A binder for this site on a Dabb family protein from Microbacteriaceae has to cover a helical surface where small and bulky nonpolar side chains lie among charged ones. Burying nonpolar surface is generally favorable, whereas taking water away from a charge carries a cost unless a partner replaces it. All structures and outcomes here are a computational model's predictions, and none has been measured.

Target sequence: MTLRHVVAWKVAGDTEEERESLKEEFRDRLVALPSQIDVIRRFEVGLNDAGGADNFDVVLVSEFDDEDALHAYITHPVHQEVVAFVRANTVGRAGVDYTL

Starting minibinder, 88 residues: SEEEFRKFFGIAFLSALIAAKAGGDSRKFMRAFYNKLKKFEGISEEEMEEEFEKLKKEVEDLDEEKLKEFLKENFGFTEEDFEDFFRQ

Predicted structure:
Amino acid sequence: MTLRHVVAWKVAGDTEEERESLKEEFRDRLVALPSQIDVIRRFEVGLNDAGGADNFDVVLVSEFDDEDALHAYITHPVHQEVVAFVRANTVGRAGVDYTL
Amino acid sequence: SEEEFRKFFGIAFLSALIAAKAGGDSRKFMRAFYNKLKKFEGISEEEMEEEFEKLKKEVEDLDEEKLKEFLKENFGFTEEDFEDFFRQ
């Protein structure tokens, strides 16, 4: 079984420069996770650079072996640091978790 | 509403605790949260910082389960709220 975890976020920020800076920092924090969290099987991060301003800003497409692996990722201390960043710096979230 | 503010304040507090535990600059996180909270009238950035410091001292020796109880009692968190907090 493979569990796919997809999340999109909208970043905060009052100016385009602030929002672009947040998108880049968010990407940098996310891409640092696979080397530190061994349950991650697939981990792709995208920034909205080809779509309109109404699109969300950052997307994660990730895969885990099952729900226990996803839970280990969610509770991992390194991931919790990213959660703190997300809670401070985003204003929207949409998530879909589905099996393959 | 007062309950929405209380829950959002609890989210901000938990986020700042996590950032501080990781060795990060919790003041940067508190400022970001203040910018989100200022739409709730009646609190200054200084008042928010003072409240965070009081709460931080109150919970500094609590284990994870006692911290969850504290957050439920003081900020109205449910079990669902804890699950949702980390599912980012």

Each trial makes one swap in the incumbent, the best design so far, and only a swap that improves on it is carried forward.

Trial 1 changes binder phenylalanine 86 to glutamine, and by the model's reckoning the variant binds about as well as the incumbent. Phe86, in helix 5, rests against target Gln80 and Val83. Glutamine gives up Val83 but stays against Gln80 and adds a backbone hydrogen bond to it. Neighboring contacts also lapse, including the salt bridge from binder Arg87 to target Asp97. The new bond may offset these losses, but without a gain Phe86 stays.

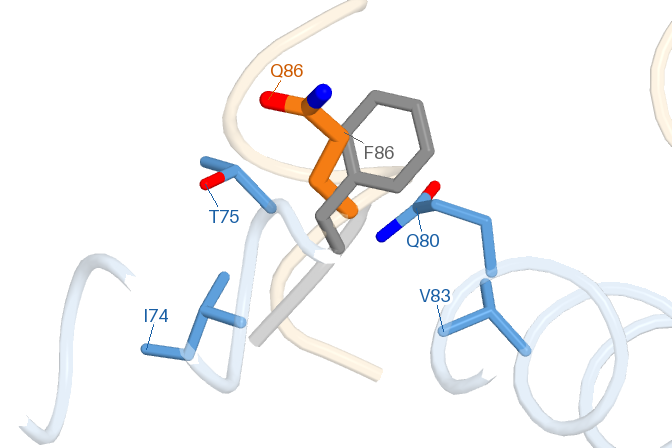
Phenylalanine 86 to glutamine, with the old side chain in gray, the new one in orange, and target Ile74, Thr75, Gln80 and Val83 in blue. Each close-up shows one of several predicted models, with close polar atoms joined by dashes; only those that persist from model to model count as bonds in the text.

In trial 2, isoleucine 18 to serine seems to hurt predicted binding. Binder Ile18 extends from helix 1 onto target Gln80 and Ala84. The variant cannot be placed reliably on the target, so its contacts are unknown, but a short, polar serine probably cannot cover the surface that the branched hydrocarbon does. Ile18 is retained.

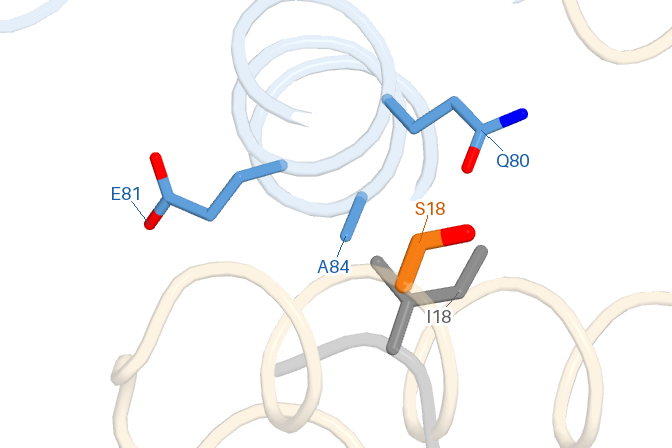
Isoleucine 18 to serine, with target Gln80, Glu81 and Ala84.

Trial 3 swaps binder arginine 87 to isoleucine, and the computed affinity trails that of the incumbent. This arginine, in the C-terminal tail, lies against target Ile74, makes a backbone hydrogen bond to Arg93 and pairs with Asp97. No dependable pose emerges for the variant, which is discarded. Isoleucine has neither the charge nor the reach for that salt bridge, a plausible source of the loss, although trial 1 loses the bridge at no net cost.

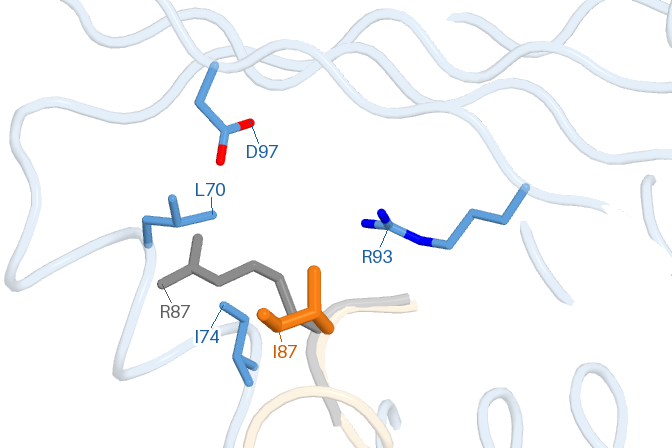
Arginine 87 to isoleucine, with target Leu70, Ile74, Arg93 and Asp97.

The variant in trial 4, phenylalanine 33 to glutamine, shows essentially no change in modelled affinity. Binder Phe33, in helix 2, contacts target Arg87 and Ala88. The tie suggests that the ring is dispensable, but the variant's placement is uncertain, leaving open whether glutamine takes over those contacts. The incumbent stands.

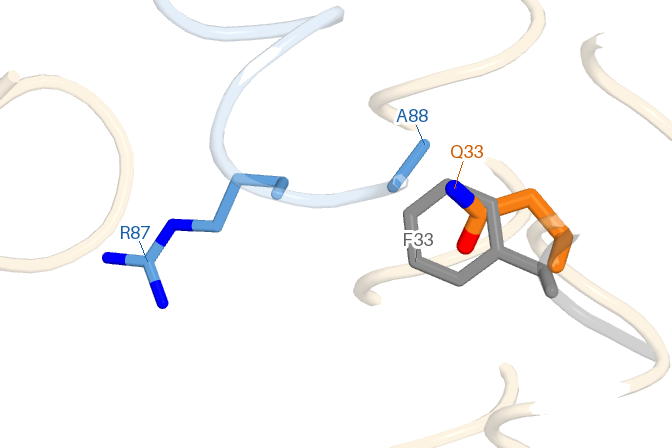
Phenylalanine 33 to glutamine, laid onto the earlier design's pose, with target Arg87 and Ala88.

In trial 5, the binder bearing glutamine 88 to serine is expected to engage the target less tightly than the incumbent does. Gln88 ends the binder chain and nestles against target Val83, Val86 and Arg87. The model settles on no clear arrangement for the variant, but serine may be too short to span these residues. The swap is dropped.

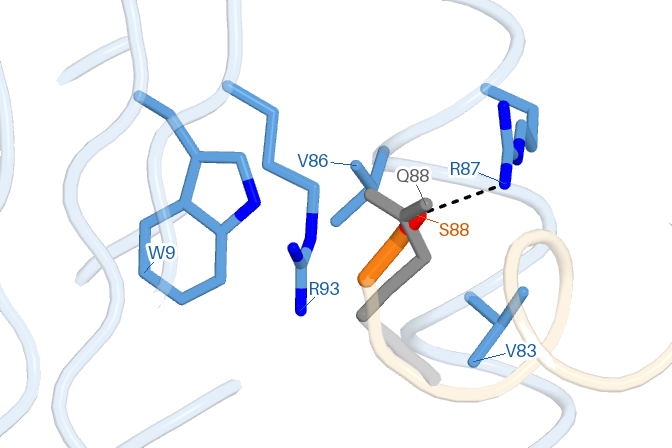
Glutamine 88 to serine, with target Trp9, Val83, Val86, Arg87 and Arg93.

Applied in trial 6, glutamine 88 to glutamate is predicted to be neutral for binding. Glutamate matches glutamine in length and preserves the packing with target Val83 and Val86. It forms salt bridges with target Arg87 and Arg93, a hydrogen bond to Trp9, and backbone hydrogen bonds to His5, Tyr73 and His79. The cost of stripping water from a carboxylate may cancel what this richer network offers. Gln88 remains.

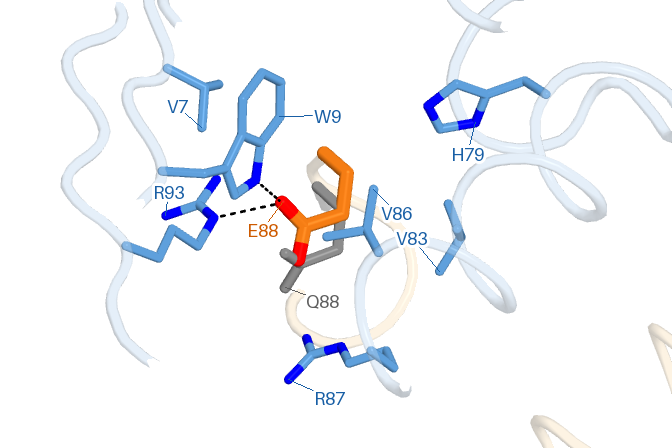
Glutamine 88 to glutamate, with target Trp9, His79, Val83, Val86, Arg87 and Arg93.

Trial 7 changes binder phenylalanine 85 to tryptophan, giving what the model reckons a weaker binder than the incumbent. From helix 5, the phenylalanine presses on target Val83 and Arg87 and makes a backbone hydrogen bond to the latter. The variant has no trustworthy pose, so crowding by the larger indole ring is only an inference. Phenylalanine is kept.

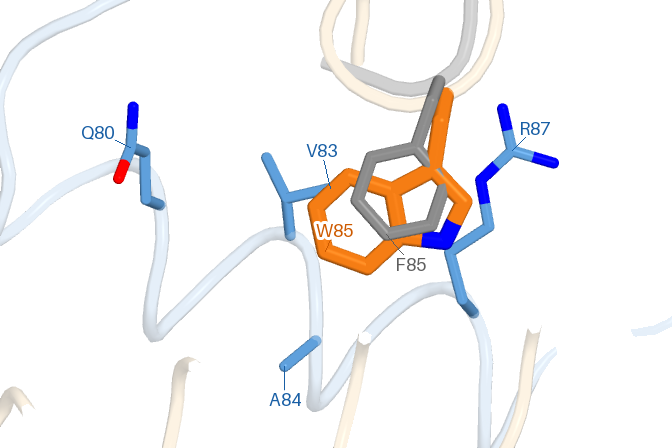
Phenylalanine 85 to tryptophan, with target Gln80, Val83, Ala84 and Arg87.

In trial 8, glycine 24 to glutamate seems to help predicted binding. Binder Gly24, in the loop between helices 1 and 2, has no lasting contact with the target, whereas glutamate reaches target Arg29 and forms a salt bridge. The gain probably comes from adding a charge pair where no existing contact has to be sacrificed. The Glu24 design becomes the incumbent.

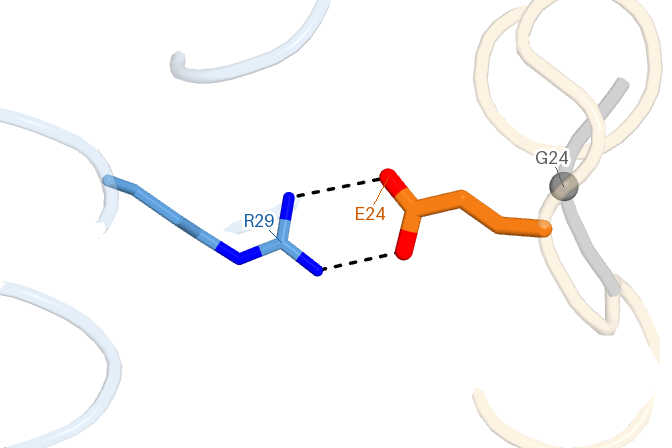
Glycine 24 to glutamate, with target Arg29.

Trial 9 swaps glutamine 88 to asparagine, and the computed affinity roughly equals that of the new incumbent. The shorter amide loses target Val83, keeps Val86 and Arg87, and picks up Arg93 along with a backbone hydrogen bond to Trp9. Taken with serine and glutamate, this suggests that the binder's terminus accepts several polar side chains if they are large enough. Gln88 is left in place.

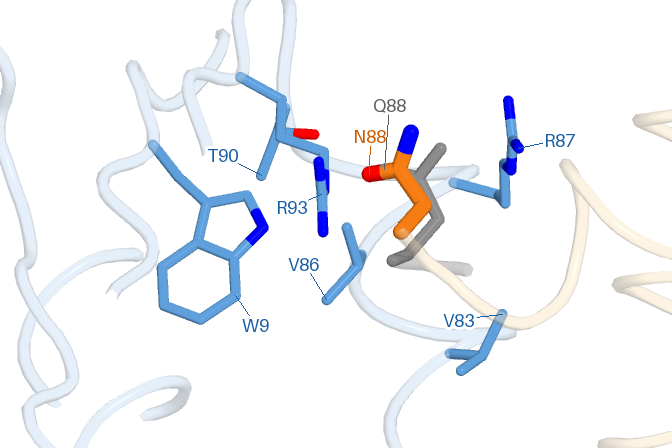
Glutamine 88 to asparagine, with target Trp9, Val83, Val86, Arg87, Thr90 and Arg93.

The variant in trial 10, lysine 28 to tryptophan, shows a loss in modelled affinity. Binder Lys28, in helix 2, forms a salt bridge with target Glu25. How the variant sits is unresolved, but an uncharged indole cannot replace that pairing and its bulk may fit poorly. Lys28 stays.

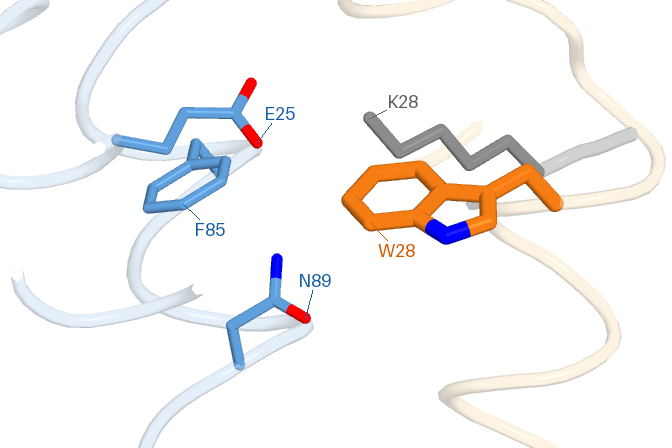
Lysine 28 to tryptophan, with target Glu25, Phe85 and Asn89.

In trial 11, the binder bearing phenylalanine 29 to tyrosine is predicted to engage the target far more tightly than the incumbent does. Binder Phe29, in helix 2, covers target Ala84, Phe85 and Ala88. Tyrosine keeps all of this packing and adds a hydrogen bond to target Arg29. Its hydroxyl plausibly finds a polar partner at the rim of the nonpolar patch while the ring stays seated. Tyr29 joins Glu24 in the incumbent.

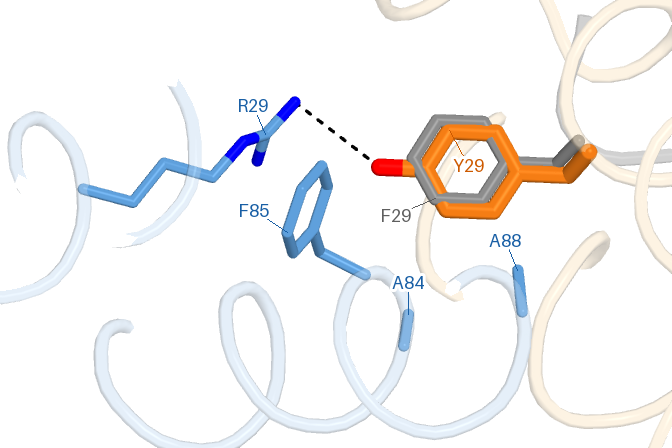
Phenylalanine 29 to tyrosine, with target Arg29, Ala84, Phe85 and Ala88.

Applied in trial 12, lysine 36 to asparagine is predicted to be detrimental to binding. Binder Lys36, in helix 2, donates hydrogen bonds to the backbone of target Arg87 and Thr90, near the end of a helix, where exposed carbonyls generally welcome a positive charge. Asparagine loses these bonds and touches target Ala12 instead, presumably because it lacks the reach and the charge. The swap is not kept.

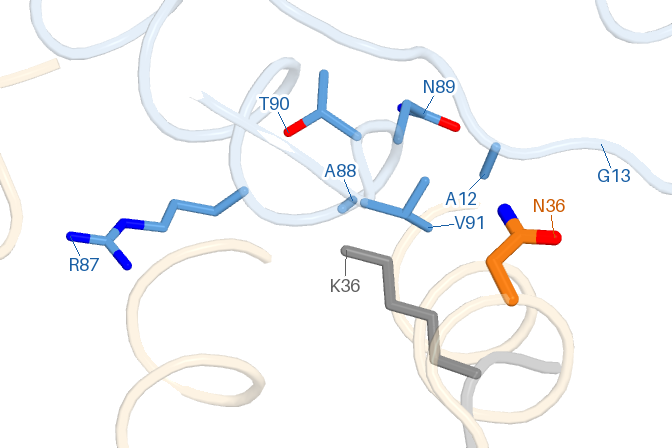
Lysine 36 to asparagine, with target Ala12, Arg87, Ala88, Asn89 and Thr90.

Trial 13 changes glutamate 64 to tyrosine, and by the model's reckoning the variant is a far weaker binder than the incumbent. At this position in binder helix 4, neither residue makes sustained contact with the target, so the contacts do not explain the drop. An effect on the binder's own fold is possible. Glu64 is retained.

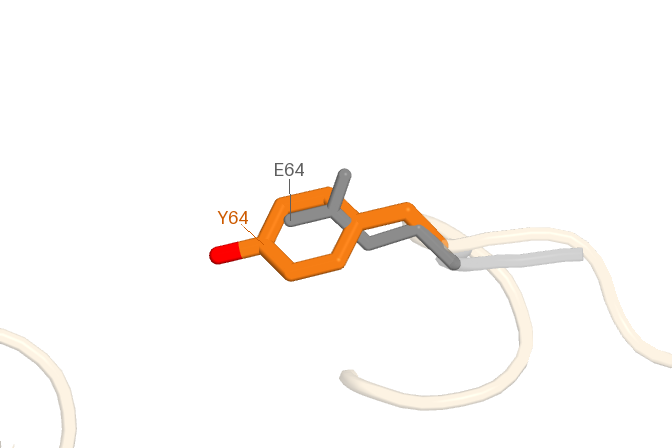
Glutamate 64 to tyrosine, with no target residue close enough to be drawn.

In trial 14, methionine 30 to leucine seems not to matter for predicted binding. The position is in binder helix 2 beside Tyr29, yet neither side chain consistently meets the target. A tie is reasonable for nonpolar residues of similar size outside the interface, and Met30 remains.

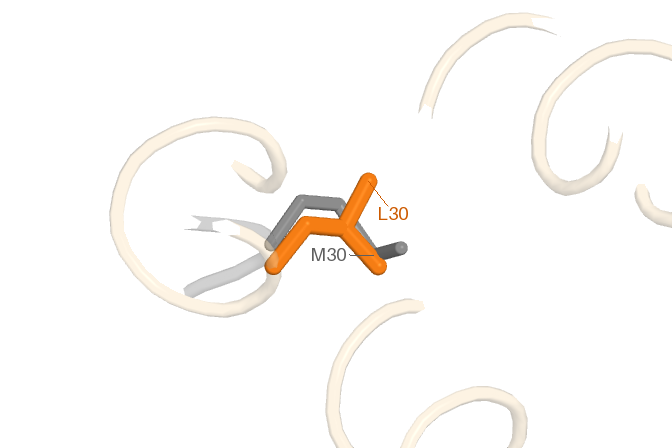
Methionine 30 to leucine, with no target residue near enough to show.

Trial 15 swaps glutamate 24 to isoleucine, and the computed affinity trails that of the incumbent by a wide margin. The salt bridge to target Arg29 disappears, and isoleucine finds no stable partner. Binder helix 1 is affected too: Ile11 leaves target Arg87, Ser15 leaves target Ala84, and Ile18 moves from target Glu81 to Gln80. The loop's charge pair may therefore help to position the adjoining helix. Glu24 is kept.

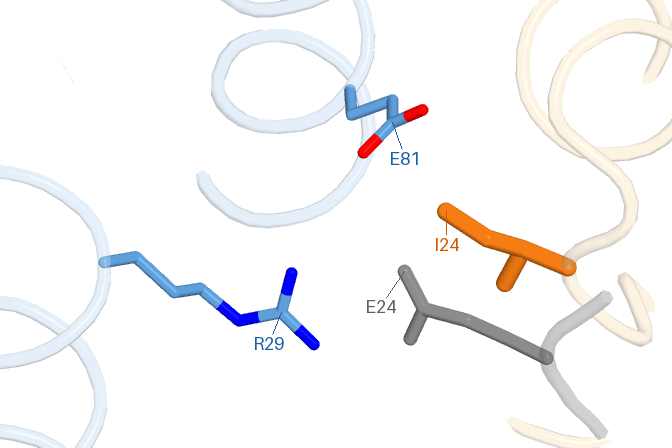
Glutamate 24 to isoleucine, with target Arg29 and Glu81.

The variant in trial 16, phenylalanine 40 to glycine, shows a gain in modelled affinity and is carried forward. The position lies in the binder loop after helix 2, and neither residue holds a contact with the target. Glycine might let the loop turn more easily, but the contacts offer no explanation.

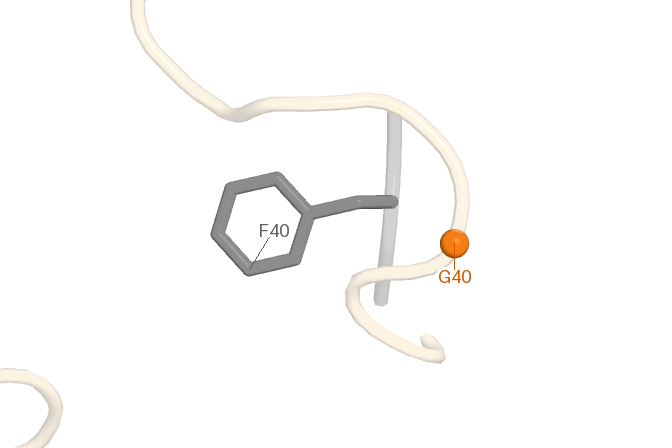
Phenylalanine 40 to glycine, with no target residue close enough to appear.

The best design overall combines glycine 24 to glutamate, phenylalanine 29 to tyrosine and phenylalanine 40 to glycine. It is predicted to bind far better than the starting design, and its interface is modelled with confidence.

Final sequence: SEEEFRKFFGIAFLSALIAAKAGEDSRKYMRAFYNKLKKGEGISEEEMEEEFEKLKKEVEDLDEEKLKEFLKENFGFTEEDFEDFFRQ

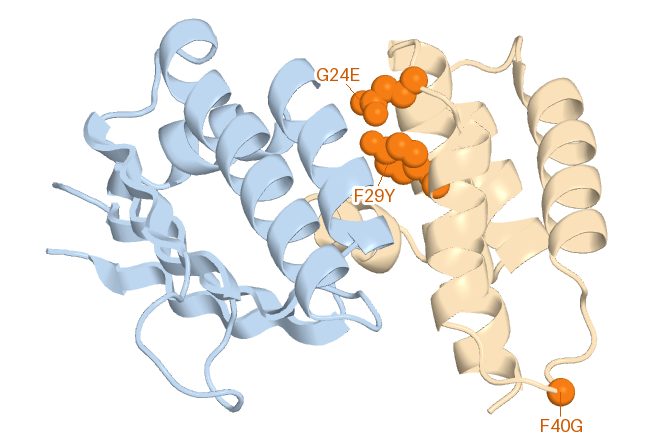
The whole final complex, with the target in pale blue, the binder in pale orange and the side chains that differ from the start as orange spheres.

The predictions favor a binder that covers the target helix from Gln80 to Ala88 with well-sized nonpolar groups: isoleucine over serine at binder position 18, phenylalanine over tryptophan at 85, and tyrosine at 29. The tyrosine's hydrogen bond to target Arg29 is absent from the final model, so it may not be the whole reason for that gain.

Around this core, the predictions favor long, charged side chains. Binder Glu24 pairs with target Arg29, binder Lys28 with target Glu25, binder Arg87 with target Asp97, and binder Lys36 with the target backbone at the helix end. Uncharged replacements fare worse at each of these positions and are best avoided. Binder position 88 accepts glutamine, glutamate or asparagine but suffers with serine, while 33 and 86 tolerate glutamine. Away from the interface, the model prefers glycine at 40 and strongly disfavors tyrosine at 64, so even positions that make no contact deserve care.